Biochemist: How does a small helical binder grip a surface where charged side chains crowd around a few greasy ones? That is the problem at this site on the dUTPase of Paenibacillus ginsengarvi.

The target sequence is: MSEVYTLKQLYEMQKELDVRIIKEKGLEGVDLLPNTVLALQVEVGELANEWRGFKHWSNDQSPRTKKIHSDRDAYLETNPLLEEYVDCLHFNLSLYRQLNLNISNYLHEDLSGDLTGLTEAFIHAFDWASKIYWATTTKRPSMAEKSLYRLTDVLLTIAKLLGFTRDQIAEAYIAKNKTNHDRQTNGY

The starting minibinder, 64 residues long, is: MSKKEKKKIKLKFLLKRMKKSKKSYKRRIKAYKKKGNEDLAKLYYDHMIRQMKRFIRAMEKVLQ

Here is the predicted structure of the unmutated complex.
């Protein structure tokens, strides 16, 4: 069971989707890294919004883990929190391709012992994402690589703290990957 | 609208969604096989089967 879904396999799916989008949108040779970092930070914010635990001013701080769609397919349940996590993973994997890094060289470090909680983990995700951009604009490729590995550490730690299993993440990622391919076919 | 009519509408939409989703997954599986990515094709196929089972369970709930 543990070997069915690997980060490398998800990366290969992401690479194929990215290459398709680049070709179909005529983006060959365009530096997409700044947009990808920003998109990732937007999705980190959306993930925090579905988590809701930082909203100390609200009486409702419960994570949004269940949505029953109200249209005519209403009994197909989704998990909004997991969907936003997968959107973060999508852009995280795309950055490996854009920095020309071999994701098989990544070694996970679990940061849950070093963080006070999810709020700090989210803040670190924003910080490491920003450092990838600044490292590339200042022409420091070793720092960009380190920053991407730390961002990956933080995102996987967030998944652990949210209670997501590897299987849950992979299933949601594959479903999102299919949807993204459909959007390219249907003129997204 | 009657309970029977509501169930028929829900079943029709679930079946339509299931057929569309199956076609989409098969397209991706075929693409992976054409490129020689048999491991990714199998991964996508196994995922498709699990999603089709979700549709079947949803339709069974409507029929209860």

Structural biologist: It has to cover the nonpolar groups without stranding the polar ones. Every structure and binding outcome here is computed by a model, with nothing measured. Each trial mutates the incumbent, the best binder so far, which initially is the starting design.

Biochemist: Does predicted binding survive Ser24Leu with Tyr44Phe intact?

Structural biologist: No, it weakens sharply, and the model cannot place the binder reliably. Ser24, on the first helix, hydrogen-bonds to target Asp182. Tyr44, on the second, lies against target Met13, Ile174 and Lys178 and hydrogen-bonds to Asn177 and the Lys178 backbone. Both mutations remove a hydroxyl, so either could be responsible.

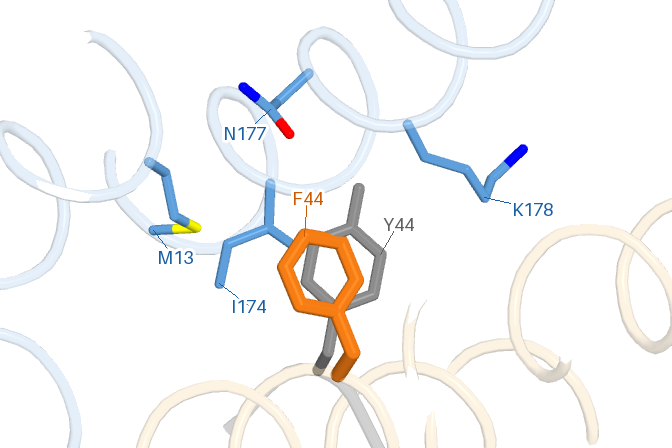
Tyr44Phe with target Met13, Ile174, Asn177 and Lys178; close-ups show old side chains gray, new ones orange and target residues blue. Dashes in these pictures mark polar contacts in a single prediction; the description keeps to bonds found in a majority of the models.

Biochemist: Is Ser24Asp with Phe55Ile bad news for binding?

Structural biologist: Yes, very bad news in the prediction, with no dependable complex. Aspartate would bring a negative charge toward target Asp182, while isoleucine replaces a second-helix ring that rests on the target's loop residue Leu76.

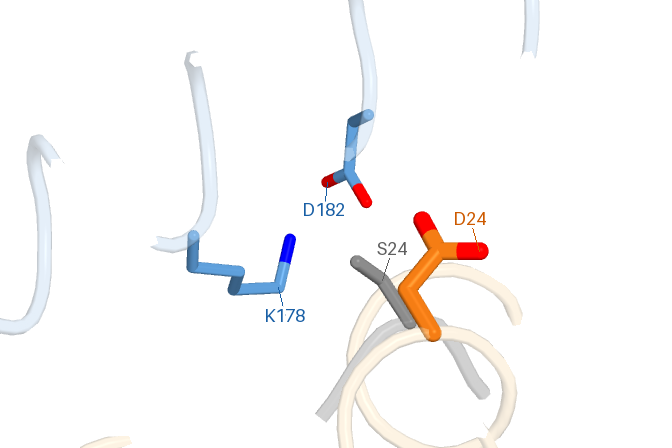
Ser24Asp with target Lys178 and Asp182.

Biochemist: Stronger or weaker with Ser24Thr, Leu43Ile and Phe55Glu?

Structural biologist: Much weaker, as modelled, and the placement is uncertain. Leu43, on the second helix, fits against target Tyr5, Gln9, Met13 and Ile174. Threonine and isoleucine branch near the backbone, which helices tend to disfavor, and glutamate would offer a charge to the greasy target Leu76.

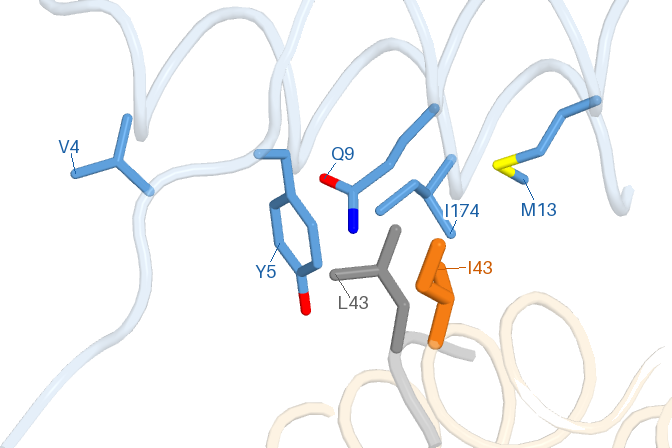
Leu43Ile with target Val4, Tyr5, Gln9, Met13 and Ile174.

Biochemist: How would you describe the impact of Arg27Leu with Tyr44Leu?

Structural biologist: Negative, most likely. Position 27, on the first helix, loses its salt bridge to target Asp182. Leu44 only grazes target Ile174, giving up tyrosine's broad contact and hydrogen bonds. New bonds from binder Ser21 to target Lys178 and binder Arg28 to target Asn177 apparently cannot compensate.

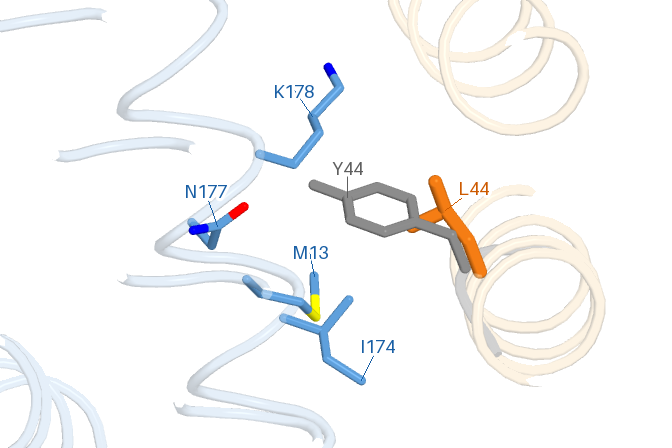
Tyr44Leu with target Met13, Ile174, Asn177 and Lys178.

Biochemist: Does binding survive Ser21Lys, Arg28Tyr and His47Leu?

Structural biologist: No, it is predicted to fall steeply, leaving no trustworthy arrangement. Lysine at 21 would approach the like charge of target Lys178. Arg28, further along the first helix, gives up a salt bridge to target Glu16, and His47, on the second, its hydrogen bond to target Glu171. Their effects cannot be separated.

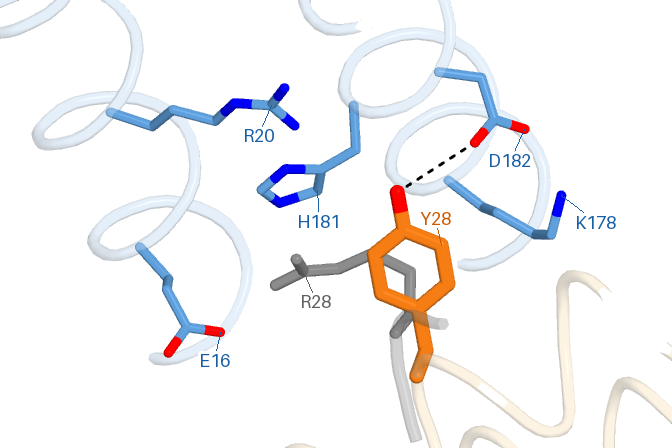
Arg28Tyr with target Glu16, Arg20, Lys178, His181 and Asp182.

Biochemist: Is Tyr25Ile with Phe55Leu bad news?

Structural biologist: Yes, the expected loss is large, and the binder finds no convincing position. First-helix Tyr25 leans on target Lys178, and Phe55 on target Leu76. Both replacements stay greasy, so the reach or flat shape of a ring may matter at one position or both.

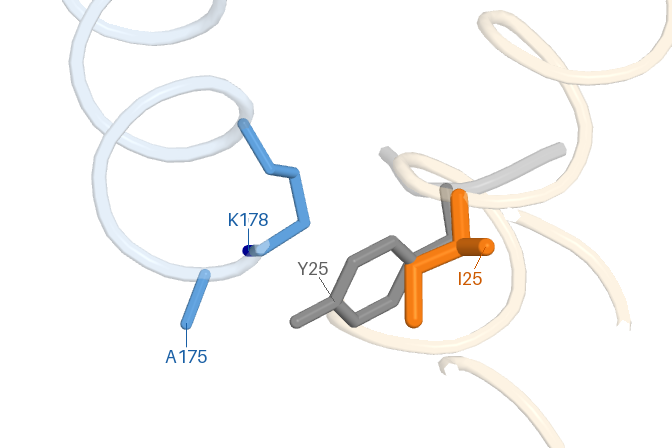
Tyr25Ile with target Ala175 and Lys178.

Biochemist: Pick the word for Tyr25Trp with Leu43Met: stronger or weaker?

Structural biologist: Weaker, by a wide predicted margin, with no reliable fit. Tryptophan may be too bulky against target Lys178, while methionine changes the shape presented to target Tyr5, Gln9, Met13 and Ile174. This pair alone cannot assign the blame.

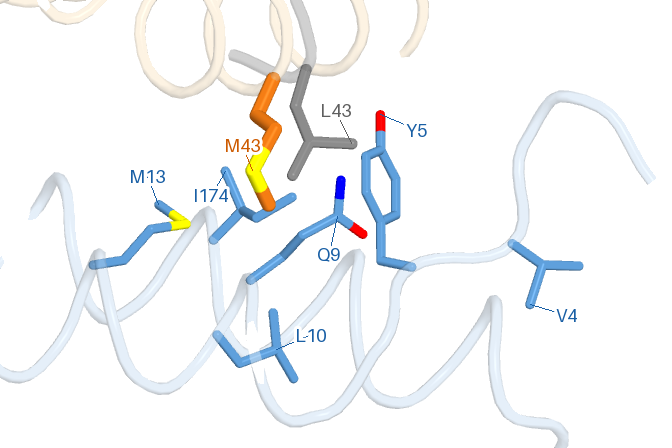
Leu43Met with target Val4, Tyr5, Gln9, Leu10, Met13 and Ile174.

Biochemist: What impact do Lys35Leu and Ala58Tyr have?

Structural biologist: Negative, the model suggests. Second-helix Ala58 only brushes target Tyr75 and Leu76, and tyrosine makes fuller contact with Leu76. But first-helix Lys35 loses its salt bridge to target Glu16, perhaps costing more than the ring adds.

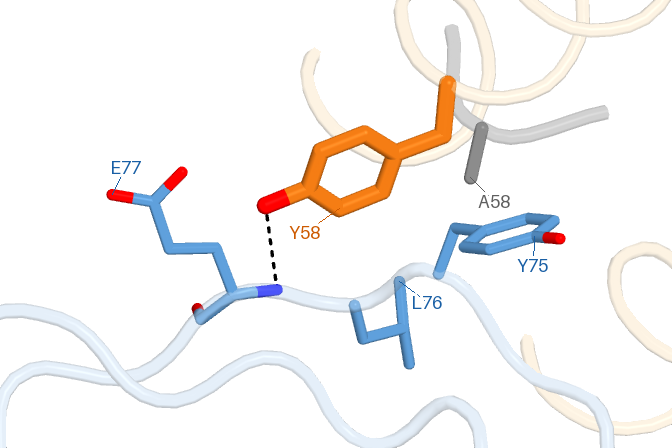
Ala58Tyr with target Tyr75, Leu76 and Glu77.

Biochemist: Does binding come through Arg17Lys, Arg28Trp and Tyr32Phe intact?

Structural biologist: Yes, and it improves in the prediction, making this the incumbent. All three sit on the first helix. Lys17 keeps the salt bridge to target Asp73. Arg28 pairs with target Glu16 but sits near the like charge of target Arg20; tryptophan instead lies against Arg20 and His181 and hydrogen-bonds to Asp182. Phe32 keeps contact with target Glu16 and adds His181. Relieving repulsion with a broad ring plausibly helps, though no mutation is isolated.

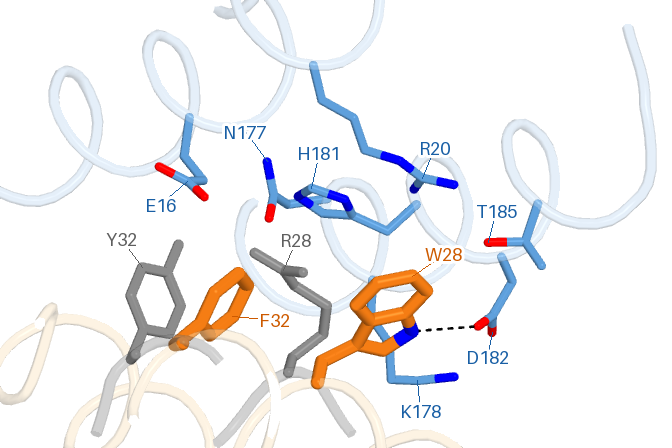
Arg28Trp and Tyr32Phe with target Glu16, Arg20, Asn177, Lys178, His181, Asp182 and Thr185.

Biochemist: Is Trp28Val with Tyr44Lys bad news?

Structural biologist: Yes, predicted binding drops heavily and the docking becomes doubtful. Valine lacks tryptophan's surface for target His181 and its donor for Asp182. Lysine would put a positive charge beside target Lys178, where Tyr44 provides a ring and hydrogen bonds.

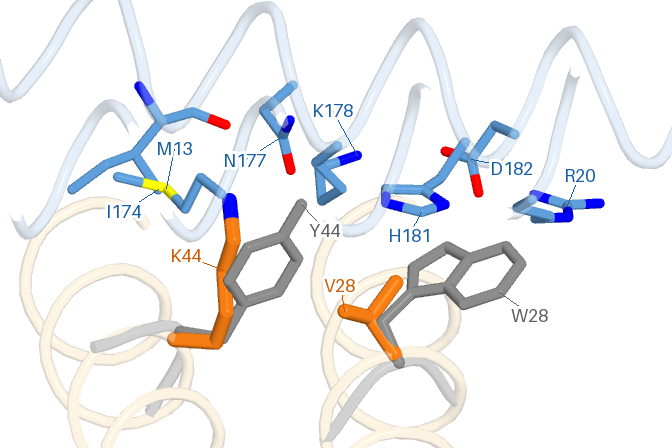
Trp28Val and Tyr44Lys, overlaid on the earlier design's pose, with target Met13, Arg20, Ile174, Asn177, Lys178, His181 and Asp182.

Biochemist: Stronger or weaker with Phe13Tyr and Leu43Met?

Structural biologist: Stronger, as computed, and both carry forward. On the first helix, Tyr13 keeps phenylalanine's contact with target Arg72 and adds contact and a hydrogen bond with Asp73. Met43 touches the same target Tyr5, Gln9 and Met13 as the incumbent's leucine, and binder Leu40 regains target Glu12. The hydroxyl is a plausible, unproven source of the gain. Methionine is tolerated here, which shifts suspicion for the earlier loss toward Tyr25Trp, although the background differs.

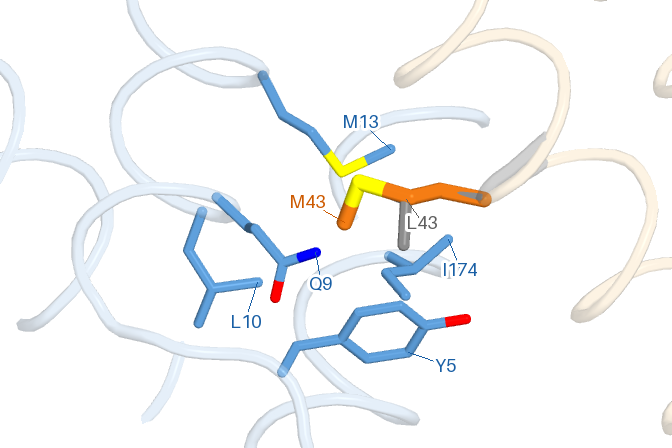
Leu43Met with target Tyr5, Gln9, Leu10, Met13 and Ile174.

Biochemist: How would you describe the impact of Lys17Arg, Phe32Ile and Met43Gln?

Structural biologist: Strongly negative, most likely, with no settled binding geometry. Arg17 pairs with target Asp73 in the starting design, so I suspect the others more. Isoleucine removes the ring over target Glu16, and glutamine brings a polar amide to the patch around target Tyr5 and Met13.

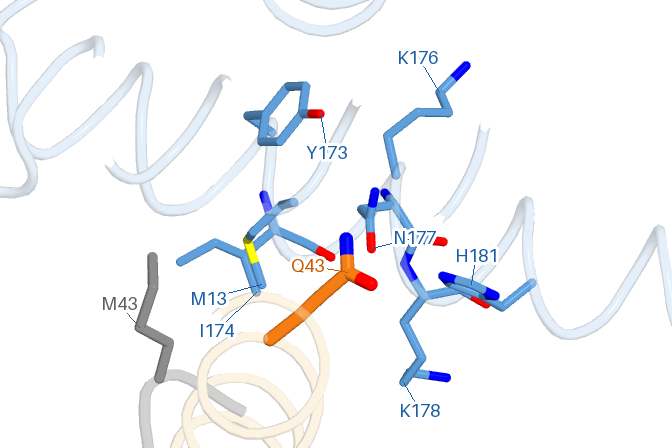
Met43Gln, overlaid on the earlier design's pose, with target Met13, Tyr173, Ile174, Lys176, Asn177, Lys178 and His181.

Biochemist: Does binding survive His47Val intact?

Structural biologist: Yes, and the predicted improvement is large, giving a new incumbent through one mutation. His47 hydrogen-bonds to the side chain and backbone of target Glu171 and touches Ile174 and Ala175. Valine forfeits those bonds and Ala175 but still nestles against Glu171 and Ile174. Nearby, binder Met43 reaches target Ile174, binder Asp46 replaces Arg50 in bonding to target Tyr5, and Arg50 gains a salt bridge to target Asp167. I infer that a compact side chain lets the second helix seat better. The larger leucine appears only in a losing triple, so size remains a hypothesis.

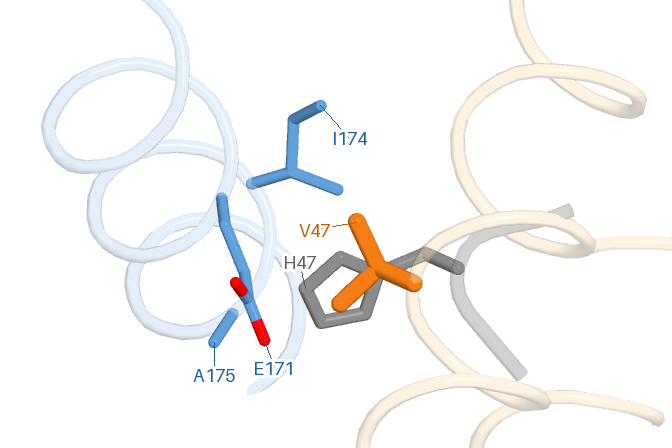
His47Val with target Glu171, Ile174 and Ala175.

Biochemist: Is Lys17Arg with Ser24Ala bad news?

Structural biologist: Yes, severely so in the model, which loses track of where the binder sits. Lys17 now only skims target Asp73 and Leu76, whereas Ser24 hydrogen-bonds to target Lys178 and Asp182. Alanine can make neither bond, so it is the likelier cause, although arginine isn't cleared.

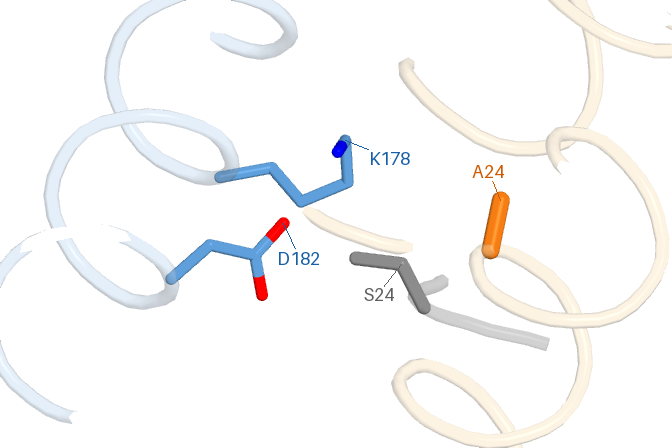
Ser24Ala, overlaid on the earlier design's pose, with target Lys178 and Asp182.

Biochemist: Which word fits Leu40Lys with Lys42Glu, stronger or weaker?

Structural biologist: Far weaker, by prediction, without a credible complex. Both are on the second helix, where Lys42 scarcely reaches target Tyr5 but Leu40 covers target Glu12, Met13 and Glu16. Those glutamates might seem to invite lysine, yet they may be serving as packing surface alongside the methionine.

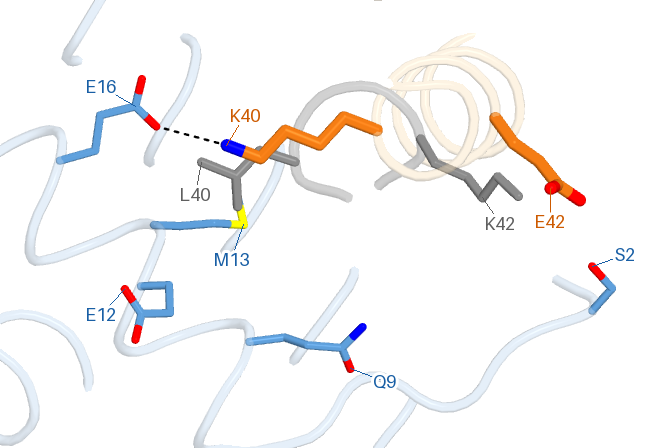
Leu40Lys and Lys42Glu with target Ser2, Gln9, Glu12, Met13 and Glu16.

Biochemist: What is the impact of Lys17Tyr, Met43Lys and Lys61Tyr?

Structural biologist: Very negative, most likely, and the binder's position is unresolved. The tyrosines replace a lysine grazing target Asp73 and Leu76 and another, at the second helix's end, resting on target Tyr75. Lys43 would push a charge against target Met13 and Ile174, my leading suspect.

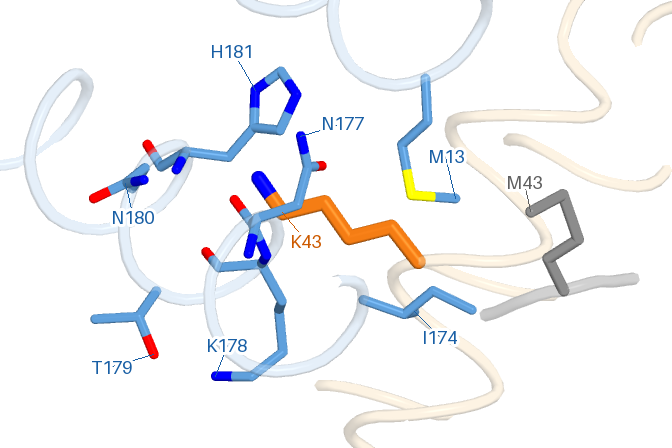
Met43Lys, overlaid on the earlier design's pose, with target Met13, Ile174, Asn177, Lys178, Thr179, Asn180 and His181.

Biochemist: Does binding survive Lys17Glu, Ser24Asp and Asp39Tyr?

Structural biologist: No, it weakens greatly in the prediction. Glu17 makes no lasting target contact. Asp24 gains a salt bridge to target Lys178 but sits near the like charge of Asp182, whereas neutral serine bonds to both. Second-helix Tyr39 touches target Gln9 without aspartate's hydrogen bond. Binder Leu40 also loses target Glu12, and binder Ala58 loses target Leu76.

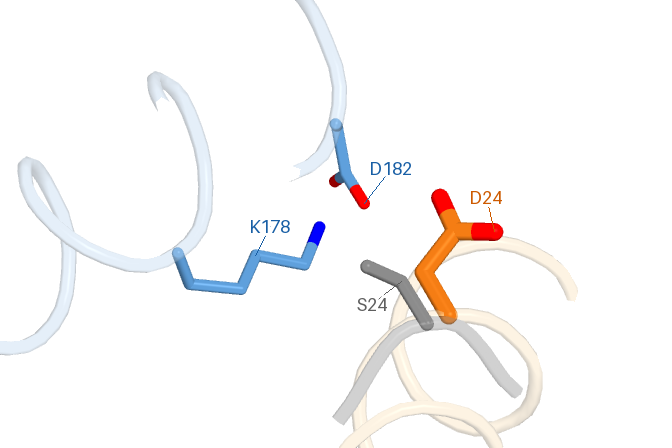
Ser24Asp with target Lys178 and Asp182.

Biochemist: Which design comes out best overall?

Structural biologist: The one carrying Phe13Tyr, Arg17Lys, Arg28Trp, Tyr32Phe, Leu43Met and His47Val. It is predicted to bind far better than the starting design, with a confidently modelled interface.

Its sequence is: MSKKEKKKIKLKYLLKKMKKSKKSYKRWIKAFKKKGNEDLAKMYYDVMIRQMKRFIRAMEKVLQ

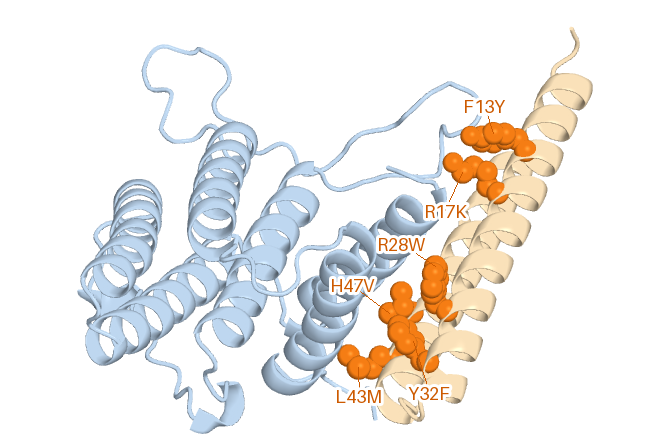
The whole final complex, with the target pale blue, the binder pale orange and side chains differing from the start as orange spheres.

Biochemist: So what does this target want from a binder?

Structural biologist: The predictions favor a nonpolar center on the second helix, with Leu40, Met43 and a compact Val47 covering target Met13, Ile174 and their neighbors. Beside them, Tyr44 supplies both a ring and hydrogen bonds. On the first helix, they favor small, neutral Ser24 bridging target Lys178 and Asp182, Tyr25 against Lys178, Trp28 at His181 and Asp182, and Phe32 over Glu16.

Around that center, binder Lys35 pairs with target Glu16, binder Arg50 with target Asp167 and Glu171, and binder Arg54 with Glu171. Binder Tyr13 and Phe55 hold the target's loop at Asp73 and Leu76.

The predictions argue against charge at binder positions 40, 43 and 44, a like charge beside target Arg20 or Asp182, replacing Ser24, and swapping the interface rings for aliphatic side chains. Only Val47 has a trial to itself, so the other preferences are inferences from grouped mutations and modelled contacts.